# Mutating a minibinder against a CheW-like protein

The target is a CheW-like domain-containing protein from Bacillaceae.

Target sequence: MKTNENHQNTVTLPEEMMLVEFYLGKELFGIPVKNVNEIIMPTQVTPVPRSKPYIEGITDIRGEVLPVIDLAMFLSIPVQENSEQDRFIVTEISEQRAIFHVSGVEQILSVTKIEKPNDLSNRNQFVSGVIRNQEQIILLLDFEKMFSEIIALNEPEM

Starting binder: RRNFSRREREEMRELREVIGRIARNRYFDPRQLGLVLDILYNFYNQAEDQEDIEELRRILEEVEEVIRRKRRELERLERRQ

Structure prediction before any mutation:
Amino acid sequence: MKTNENHQNTVTLPEEMMLVEFYLGKELFGIPVKNVNEIIMPTQVTPVPRSKPYIEGITDIRGEVLPVIDLAMFLSIPVQENSEQDRFIVTEISEQRAIFHVSGVEQILSVTKIEKPNDLSNRNQFVSGVIRNQEQIILLLDFEKMFSEIIALNEPEM
Amino acid sequence: RRNFSRREREEMRELREVIGRIARNRYFDPRQLGLVLDILYNFYNQAEDQEDIEELRRILEEVEEVIRRKRRELERLERRQ
Repeated sequence: MKTNENHQNTVTLPEEMMLVEFYLGKELFGIPVKNVNEIIMPTQVTPVPRSKPYIEGITDIRGEVLPVIDLAMFLSIPVQENSEQDRFIVTEISEQRAIFHVSGVEQILSVTKIEKPNDLSNRNQFVSGVIRNQEQIILLLDFEKMFSEIIALNEPEM
Repeated sequence: RRNFSRREREEMRELREVIGRIARNRYFDPRQLGLVLDILYNFYNQAEDQEDIEELRRILEEVEEVIRRKRRELERLERRQ
């Protein structure tokens, strides 16, 4: 007999949260729709020499120059090879714009319940919650915290 | 702290062209360049003792001046309501 989940680890949101569900390798993650400006096919990226490994470079989107971040590499998630399913998610987070290179986009979800991360899902400090959608397990990323860390790690000294 | 490789010099050439387009674009949002500028200054700081660093420095200073002008322009528009 299957027991109910521990309700103490589940937060019911006061309003529905809309998420874009995306892949990094075989794993599913979510980003709030409010942070997504658009999702596009990967464009040509101009590398900046001696950047952090997860900084692919910069790209020009209709006259706007944005940084491109290899999100799987930043999170240390193994990815086999780039594929035609890869996408660029153009985002705005804390009034800054950036592109996250992901392994694909699955769908948009509306969620009202988020579980707290446990030891198994908490291997990454930026996972803020776990969402169960049928048989899928989707890891909610705290993009505000994550992007603040990326900015801090790339701050020039002196 | 090494000389630029051939690959890095080619990338710097491409980068100069992209940065030049930023400087000429009247419509860009200066908020989009925060992390971009940080990435570029990290490259600049690691490229000591190279002749290419002076050219990149000039380009980055040009971009910073464009950003300052755009920020002042946005502030004026917001004050006019």

All structures and binding effects described here are computed predictions, not measurements.

## Helices 1 and 2 and the target's loops

Problem: With the starting binder as the reference, what do E11→M in helix 1 and L35→M in helix 2 do?

Solution: Predicted binding is weaker. In the reference, E11 rests on target P47 and P49, and L35 on target P67, F147 and N154. The variant cannot be placed reliably, and neither mutation can be singled out.

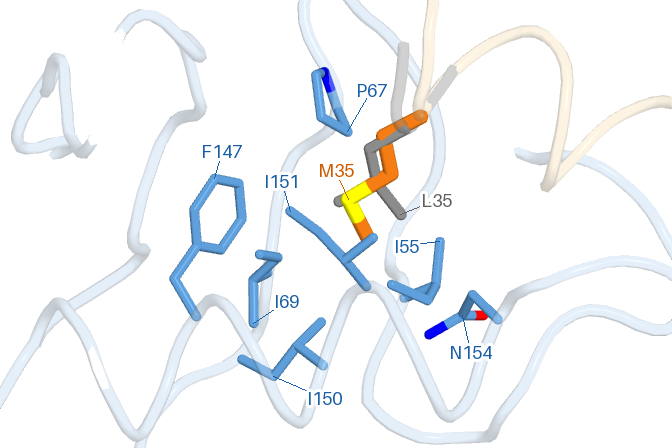
L35→M near target P67, F147 and N154, with the old side chain gray, the new one orange and target residues blue. Here and below, any dashes link polar atoms that lie close in one sampled model; the description keeps to bonds found in a majority of the models.

Problem: How does helix 1 take E8→D with E14→K?

Solution: Predicted affinity falls sharply. Binder E8 forms a salt bridge with target R50, while E14 only grazes the target. A shorter aspartate may miss that bridge, but the variant's pose is too uncertain to tell.

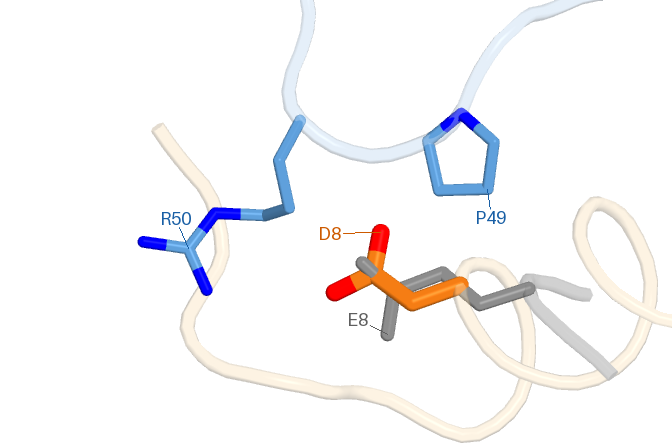
E8→D beside target P49 and R50.

Problem: What about I39→L and Q46→S in helix 2?

Solution: The pair is predicted to be beneficial, and this variant becomes the reference. L39 keeps target I55 but leaves V48. S46 still lies against target R50, without glutamine's hydrogen bond to its backbone. These contacts do not explain the gain.

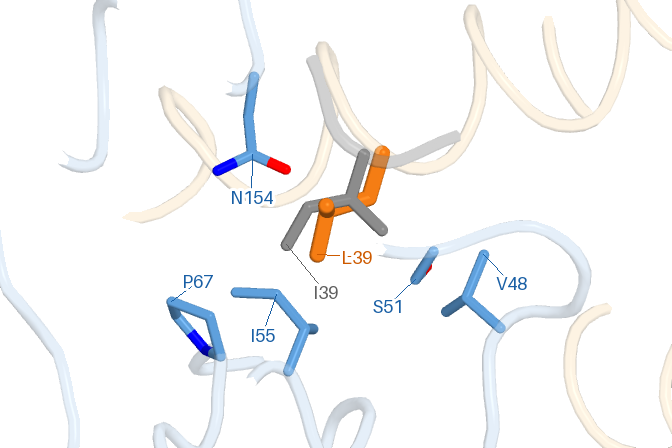
I39→L near target V48 and I55.

Problem: What follows from N42→K alone, in helix 2?

Solution: The variant is predicted to bind far more weakly. Binder N42 hydrogen-bonds to the backbone of target N154. No dependable pose emerges, but a long, charged lysine probably cannot stand in for the short amide.

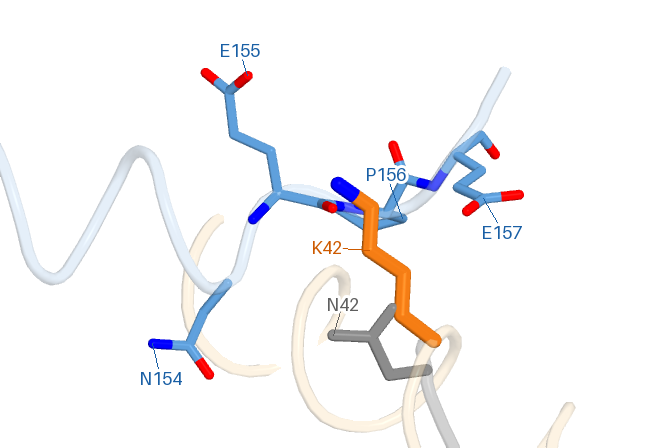
N42→K, overlaid on the reference pose, near target N154, E155 and P156.

Problem: Does L40→V in the same helix matter?

Solution: It is predicted to be deleterious. Both side chains only brush target V48, yet neighbouring contacts change, with binder F43 losing V48. The effect may be indirect, perhaps because β-branched valine suits a helix less well.

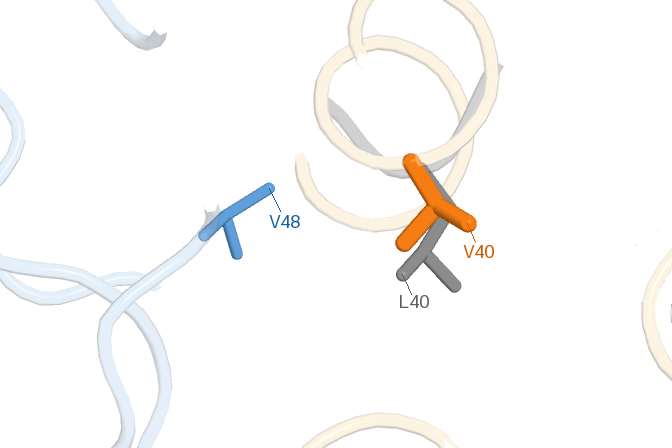
L40→V beside target V48.

Problem: What happens with Q32→R, in the loop before helix 2, plus N42→H?

Solution: Predicted binding is much weaker. Position 32 trades its contact with target E64 for a salt bridge to E92, close to the target's positive R97. H42 loses the hydrogen bond to target N154. Together with the lysine result, this suggests that asparagine matters at 42.

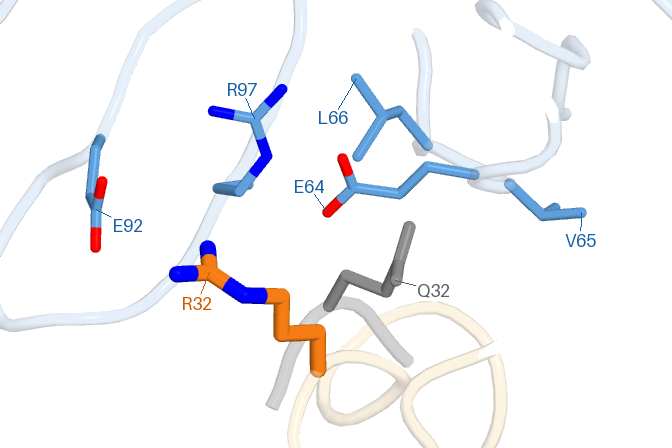
Q32→R among target E64, E92 and R97.

Problem: How do Y41→N and N45→F in helix 2 fare?

Solution: They are predicted to be strongly deleterious. Binder Y41 lies against target P156, whereas N45 hardly reaches the target. Aromatic rings pack well on proline, so losing the tyrosine may be costly, though the variant's placement is unresolved.

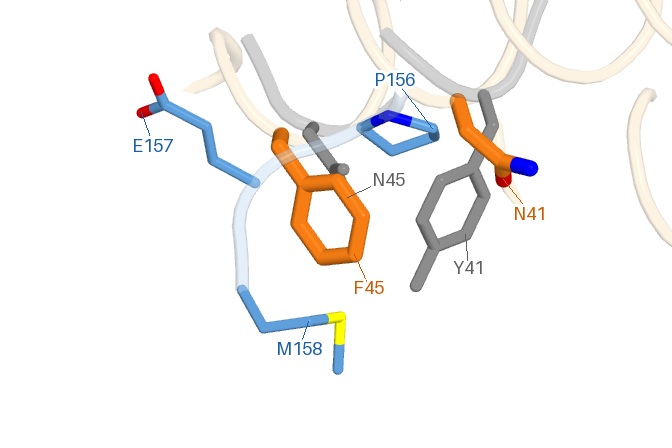
Y41→N and N45→F near target P156, E157 and M158.

Problem: And N45→D with S46→Y, toward the end of that helix?

Solution: Predicted affinity falls steeply. Y46 keeps the contact with target R50 and adds a hydrogen bond, but binder F43 loses target V48. D45 skims target E157, where like charges might repel. An added hydrogen bond does not guarantee a better design.

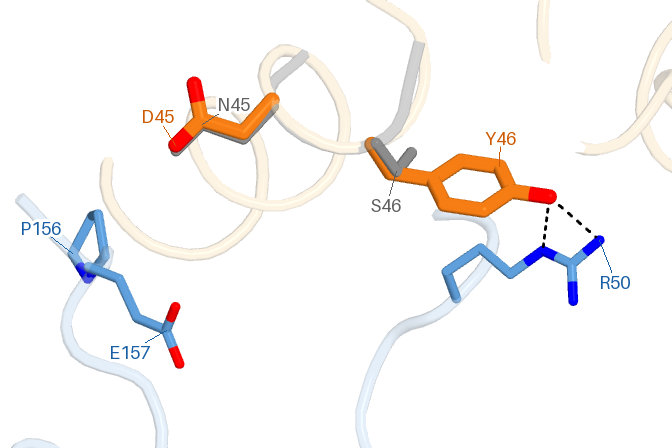
N45→D and S46→Y with target R50, P156 and E157.

Problem: What if Q32→R comes with L35→N?

Solution: Much weaker binding is predicted, with no trustworthy pose. Binder L35 covers a largely nonpolar patch around target P67 and F147, where a polar asparagine is probably a poor fit.

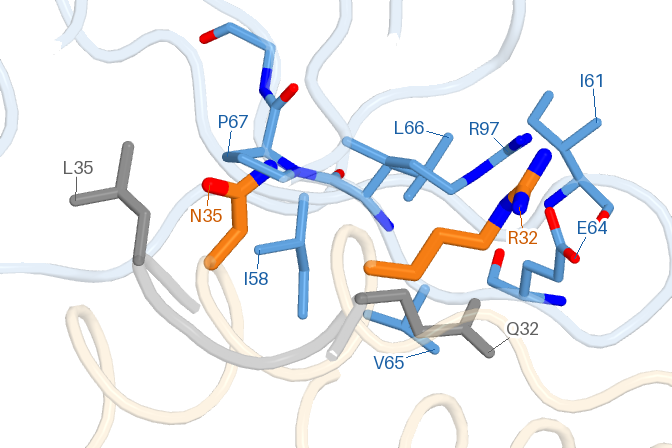
Q32→R and L35→N, overlaid on the reference pose, near target E64, P67 and R97.

Problem: Where do D38→I and L39→I in helix 2 lead?

Solution: The variant is predicted to bind much more weakly. Position 38 moves from target P156 to N154 and E155, and I39 regains target V48. Binder Y41 also loses target P156, which may contribute.

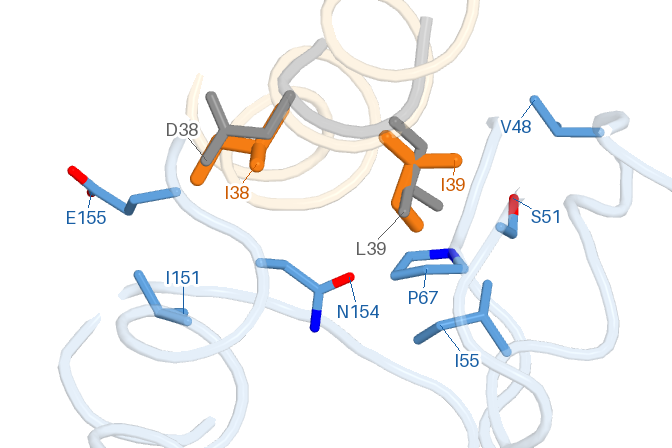
D38→I and L39→I near target V48, I55, N154 and E155.

## The flanking helices, 1 and 3

Problem: What does E11→F do on its own?

Solution: Predicted affinity rises, and the mutation joins the reference. Glutamate touches target P47 and P49, while phenylalanine spreads over T46, V48 and P49. A ring plausibly suits this mostly nonpolar stretch better than a charge does.

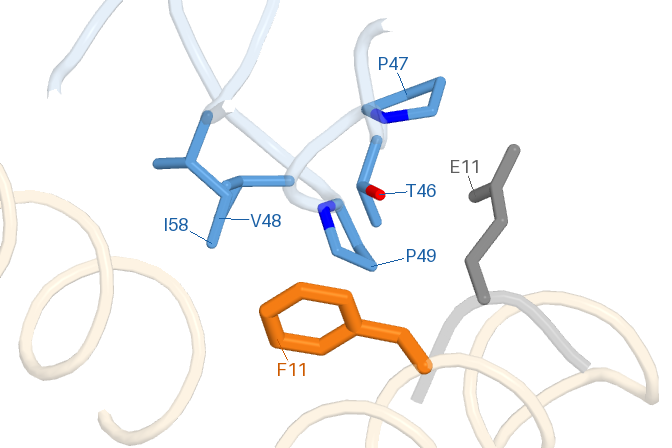
E11→F beside target T46, P47, V48 and P49.

Problem: How does helix 3 respond to V66→I and K70→R?

Solution: The pair is predicted to be neutral and is not kept. Neither position touches the target consistently in this pose, before or after, and both mutations preserve side-chain character.

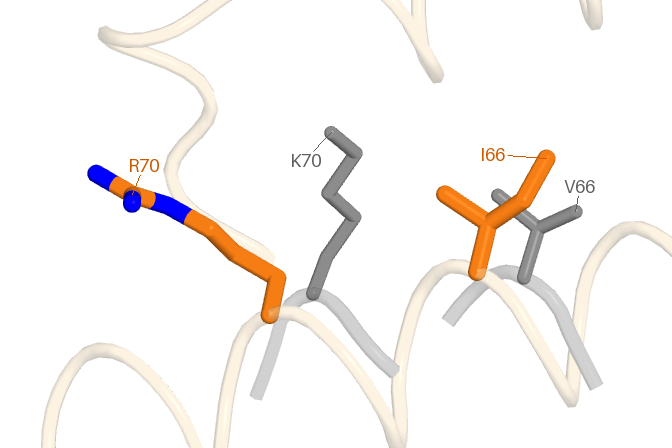
V66→I and K70→R, with no target residue near enough to draw.

## Helix 2 and the loop before it

Problem: What comes of L33→N in the loop together with D38→I?

Solution: Predicted binding is stronger, making this the new reference. I38 again exchanges target P156 for N154 and E155, while position 33 stays marginal. This time the pose shifts: binder Q32 makes a backbone-to-backbone hydrogen bond with target R97, L35 reaches target I151, and E8 gives up its salt bridge to target R50. D38→I has now appeared in both a loss and a gain, so its value may depend on its surroundings.

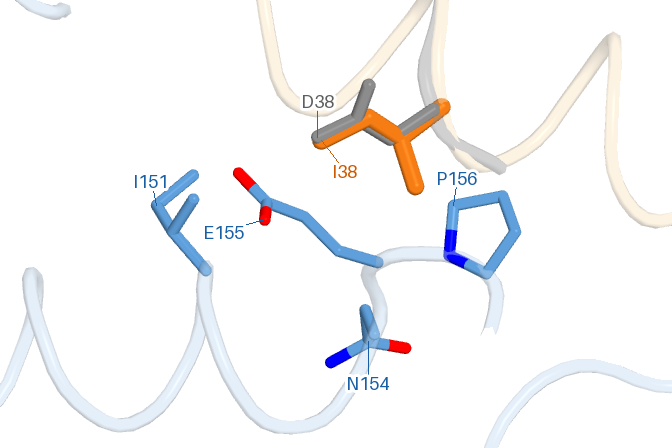
D38→I among target I151, N154, E155 and P156.

Problem: How does Q32→R fare alongside G34→A, at the start of helix 2?

Solution: The variant is predicted to bind more tightly, and both mutations are carried forward. R32 keeps the backbone bond to target R97 and, despite that like charge nearby, bridges to target E92. The backbones of binder A34 and R31 gain hydrogen bonds to target Q96. Alanine may steady the helix better than glycine. The earlier losses with R32 could reflect its partner mutations or the earlier pose.

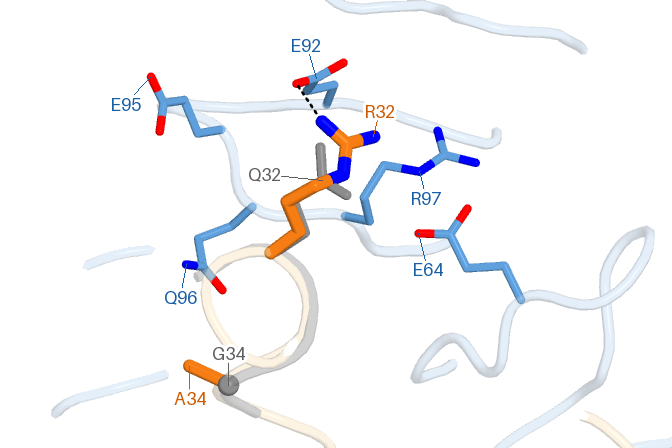
Q32→R and G34→A near target E92, Q96 and R97.

Problem: What changes with I38→M and L39→V?

Solution: Predicted affinity stays about level, so the reference stands. M38 retains target I151, N154 and E155 and adds P156, while position 39 swaps target I55 for V48. This region seems to accept more than one hydrophobic combination.

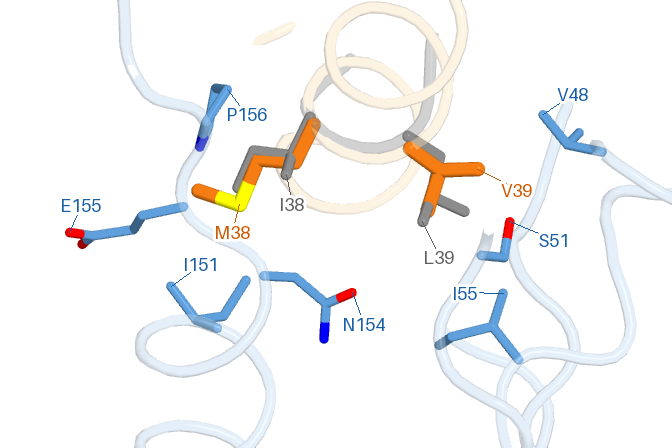
I38→M and L39→V near target V48, I55, I151 and P156.

Problem: What is the effect of Y27→K in the loop with A34→I?

Solution: The combination is predicted to be highly deleterious. Position 27 has no lasting target contact either way. I34 keeps the backbone bond to target Q96 and presses against that residue, but the pose shifts, and binder L35 and I38 both lose target I151. The extra bulk may displace helix 2.

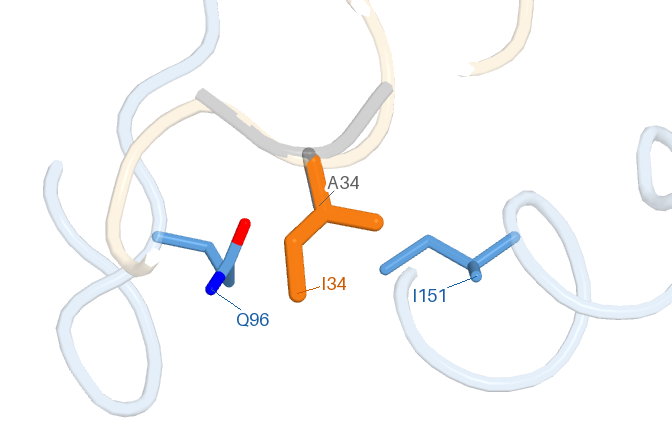
A34→I beside target Q96 and I151.

## Across helices 2 and 3

Problem: Does E62→Q in helix 3 make a difference?

Solution: It is predicted to be neutral, and E62 stays. Both side chains hydrogen-bond to target T46, although glutamine loses the packing contact. The charge appears dispensable.

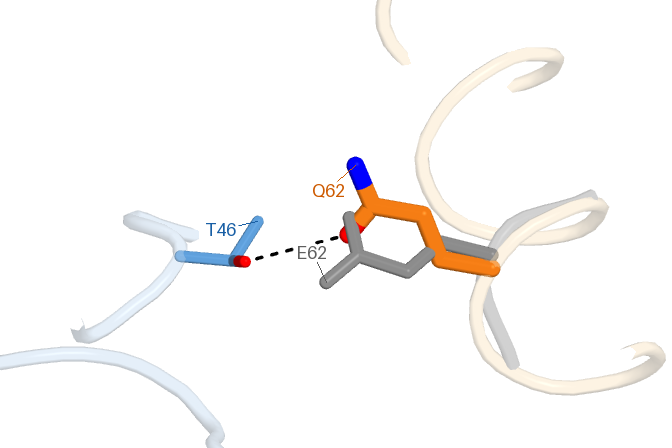
E62→Q beside target T46.

Problem: What if L39→I and S46→Q restore the starting residues?

Solution: Predicted binding is essentially unchanged, and the reference is retained. I39 adds target V48 to I55, and Q46 rests on target R50 as serine does. The earlier advantage of L39 with S46 apparently depends on the surrounding sequence or pose.

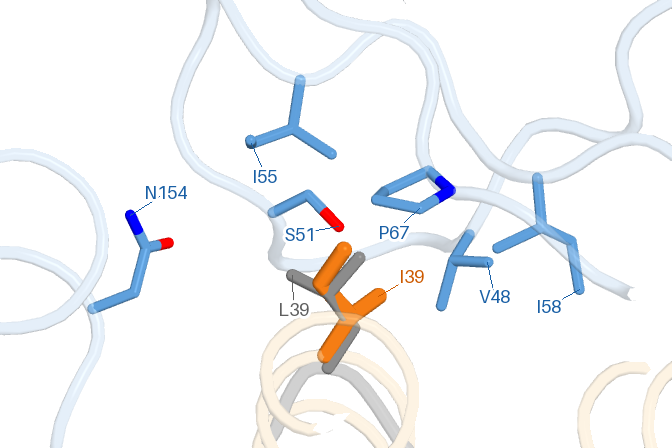
L39→I near target V48, I55 and I58.

Problem: How do R32→L and L35→A turn out?

Solution: Predicted affinity falls markedly. L32 keeps the backbone bond to target R97 but cannot form the salt bridge to E92. A35 touches only target P67, giving up F147, I151 and N154. Hydrogen bonds to target Q96 and N154 also disappear. Either mutation, or both, could be responsible.

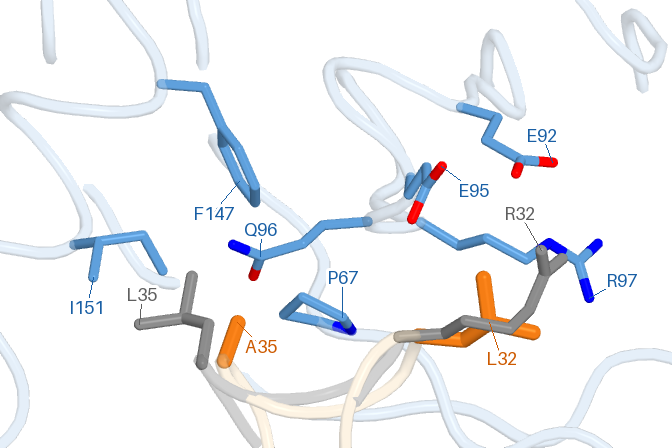
R32→L and L35→A near target P67, E92, R97, F147 and I151.

## The whole interface

The best design is the reference reached with Q32→R and G34→A, which also carries E11→F, L33→N, D38→I, I39→L and Q46→S. It is predicted to bind far more tightly than the starting binder, and its interface is modelled with confidence.

Final binder: RRNFSRREREFMRELREVIGRIARNRYFDPRRNALVLILLYNFYNSAEDQEDIEELRRILEEVEEVIRRKRRELERLERRQ

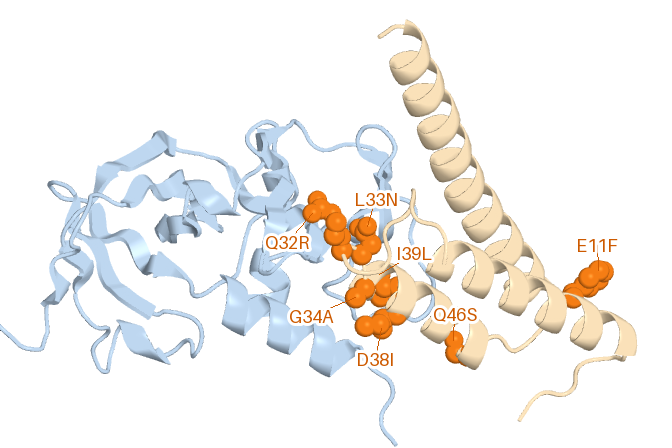
The final complex, with the target pale blue, the binder pale orange and side chains that differ from the start as orange spheres.

The predictions favor a hydrophobic face on helix 2. Binder L35 sits against target P67, F147 and I151, V36 against target I58 and V65 to P67, and F43 against target V48 and P49. Positions 38 and 39 accept several nonpolar pairings in the final pose.

Around this core, they favor polar anchors: N42 bonded to the backbone of target N154, R32 paired with target E92, and binder backbone bonds to target Q96 and R97, with a small alanine at 34. In the final model, binder E48 and D52 also bridge to target R50, R69 bridges to target D60, and either glutamate or glutamine at 62 can bond to target T46. Helix 3 thus shares the final interface, while helix 1, including F11 despite its earlier benefit, is not among the main contacts.

The predictions argue against replacing L35 or N42, shortening L40 to valine, and, less directly, removing Y41 or placing isoleucine at 34 or tyrosine at 46. Only N42→K and L40→V are isolated among these losses, so the other cautions rest on paired mutations.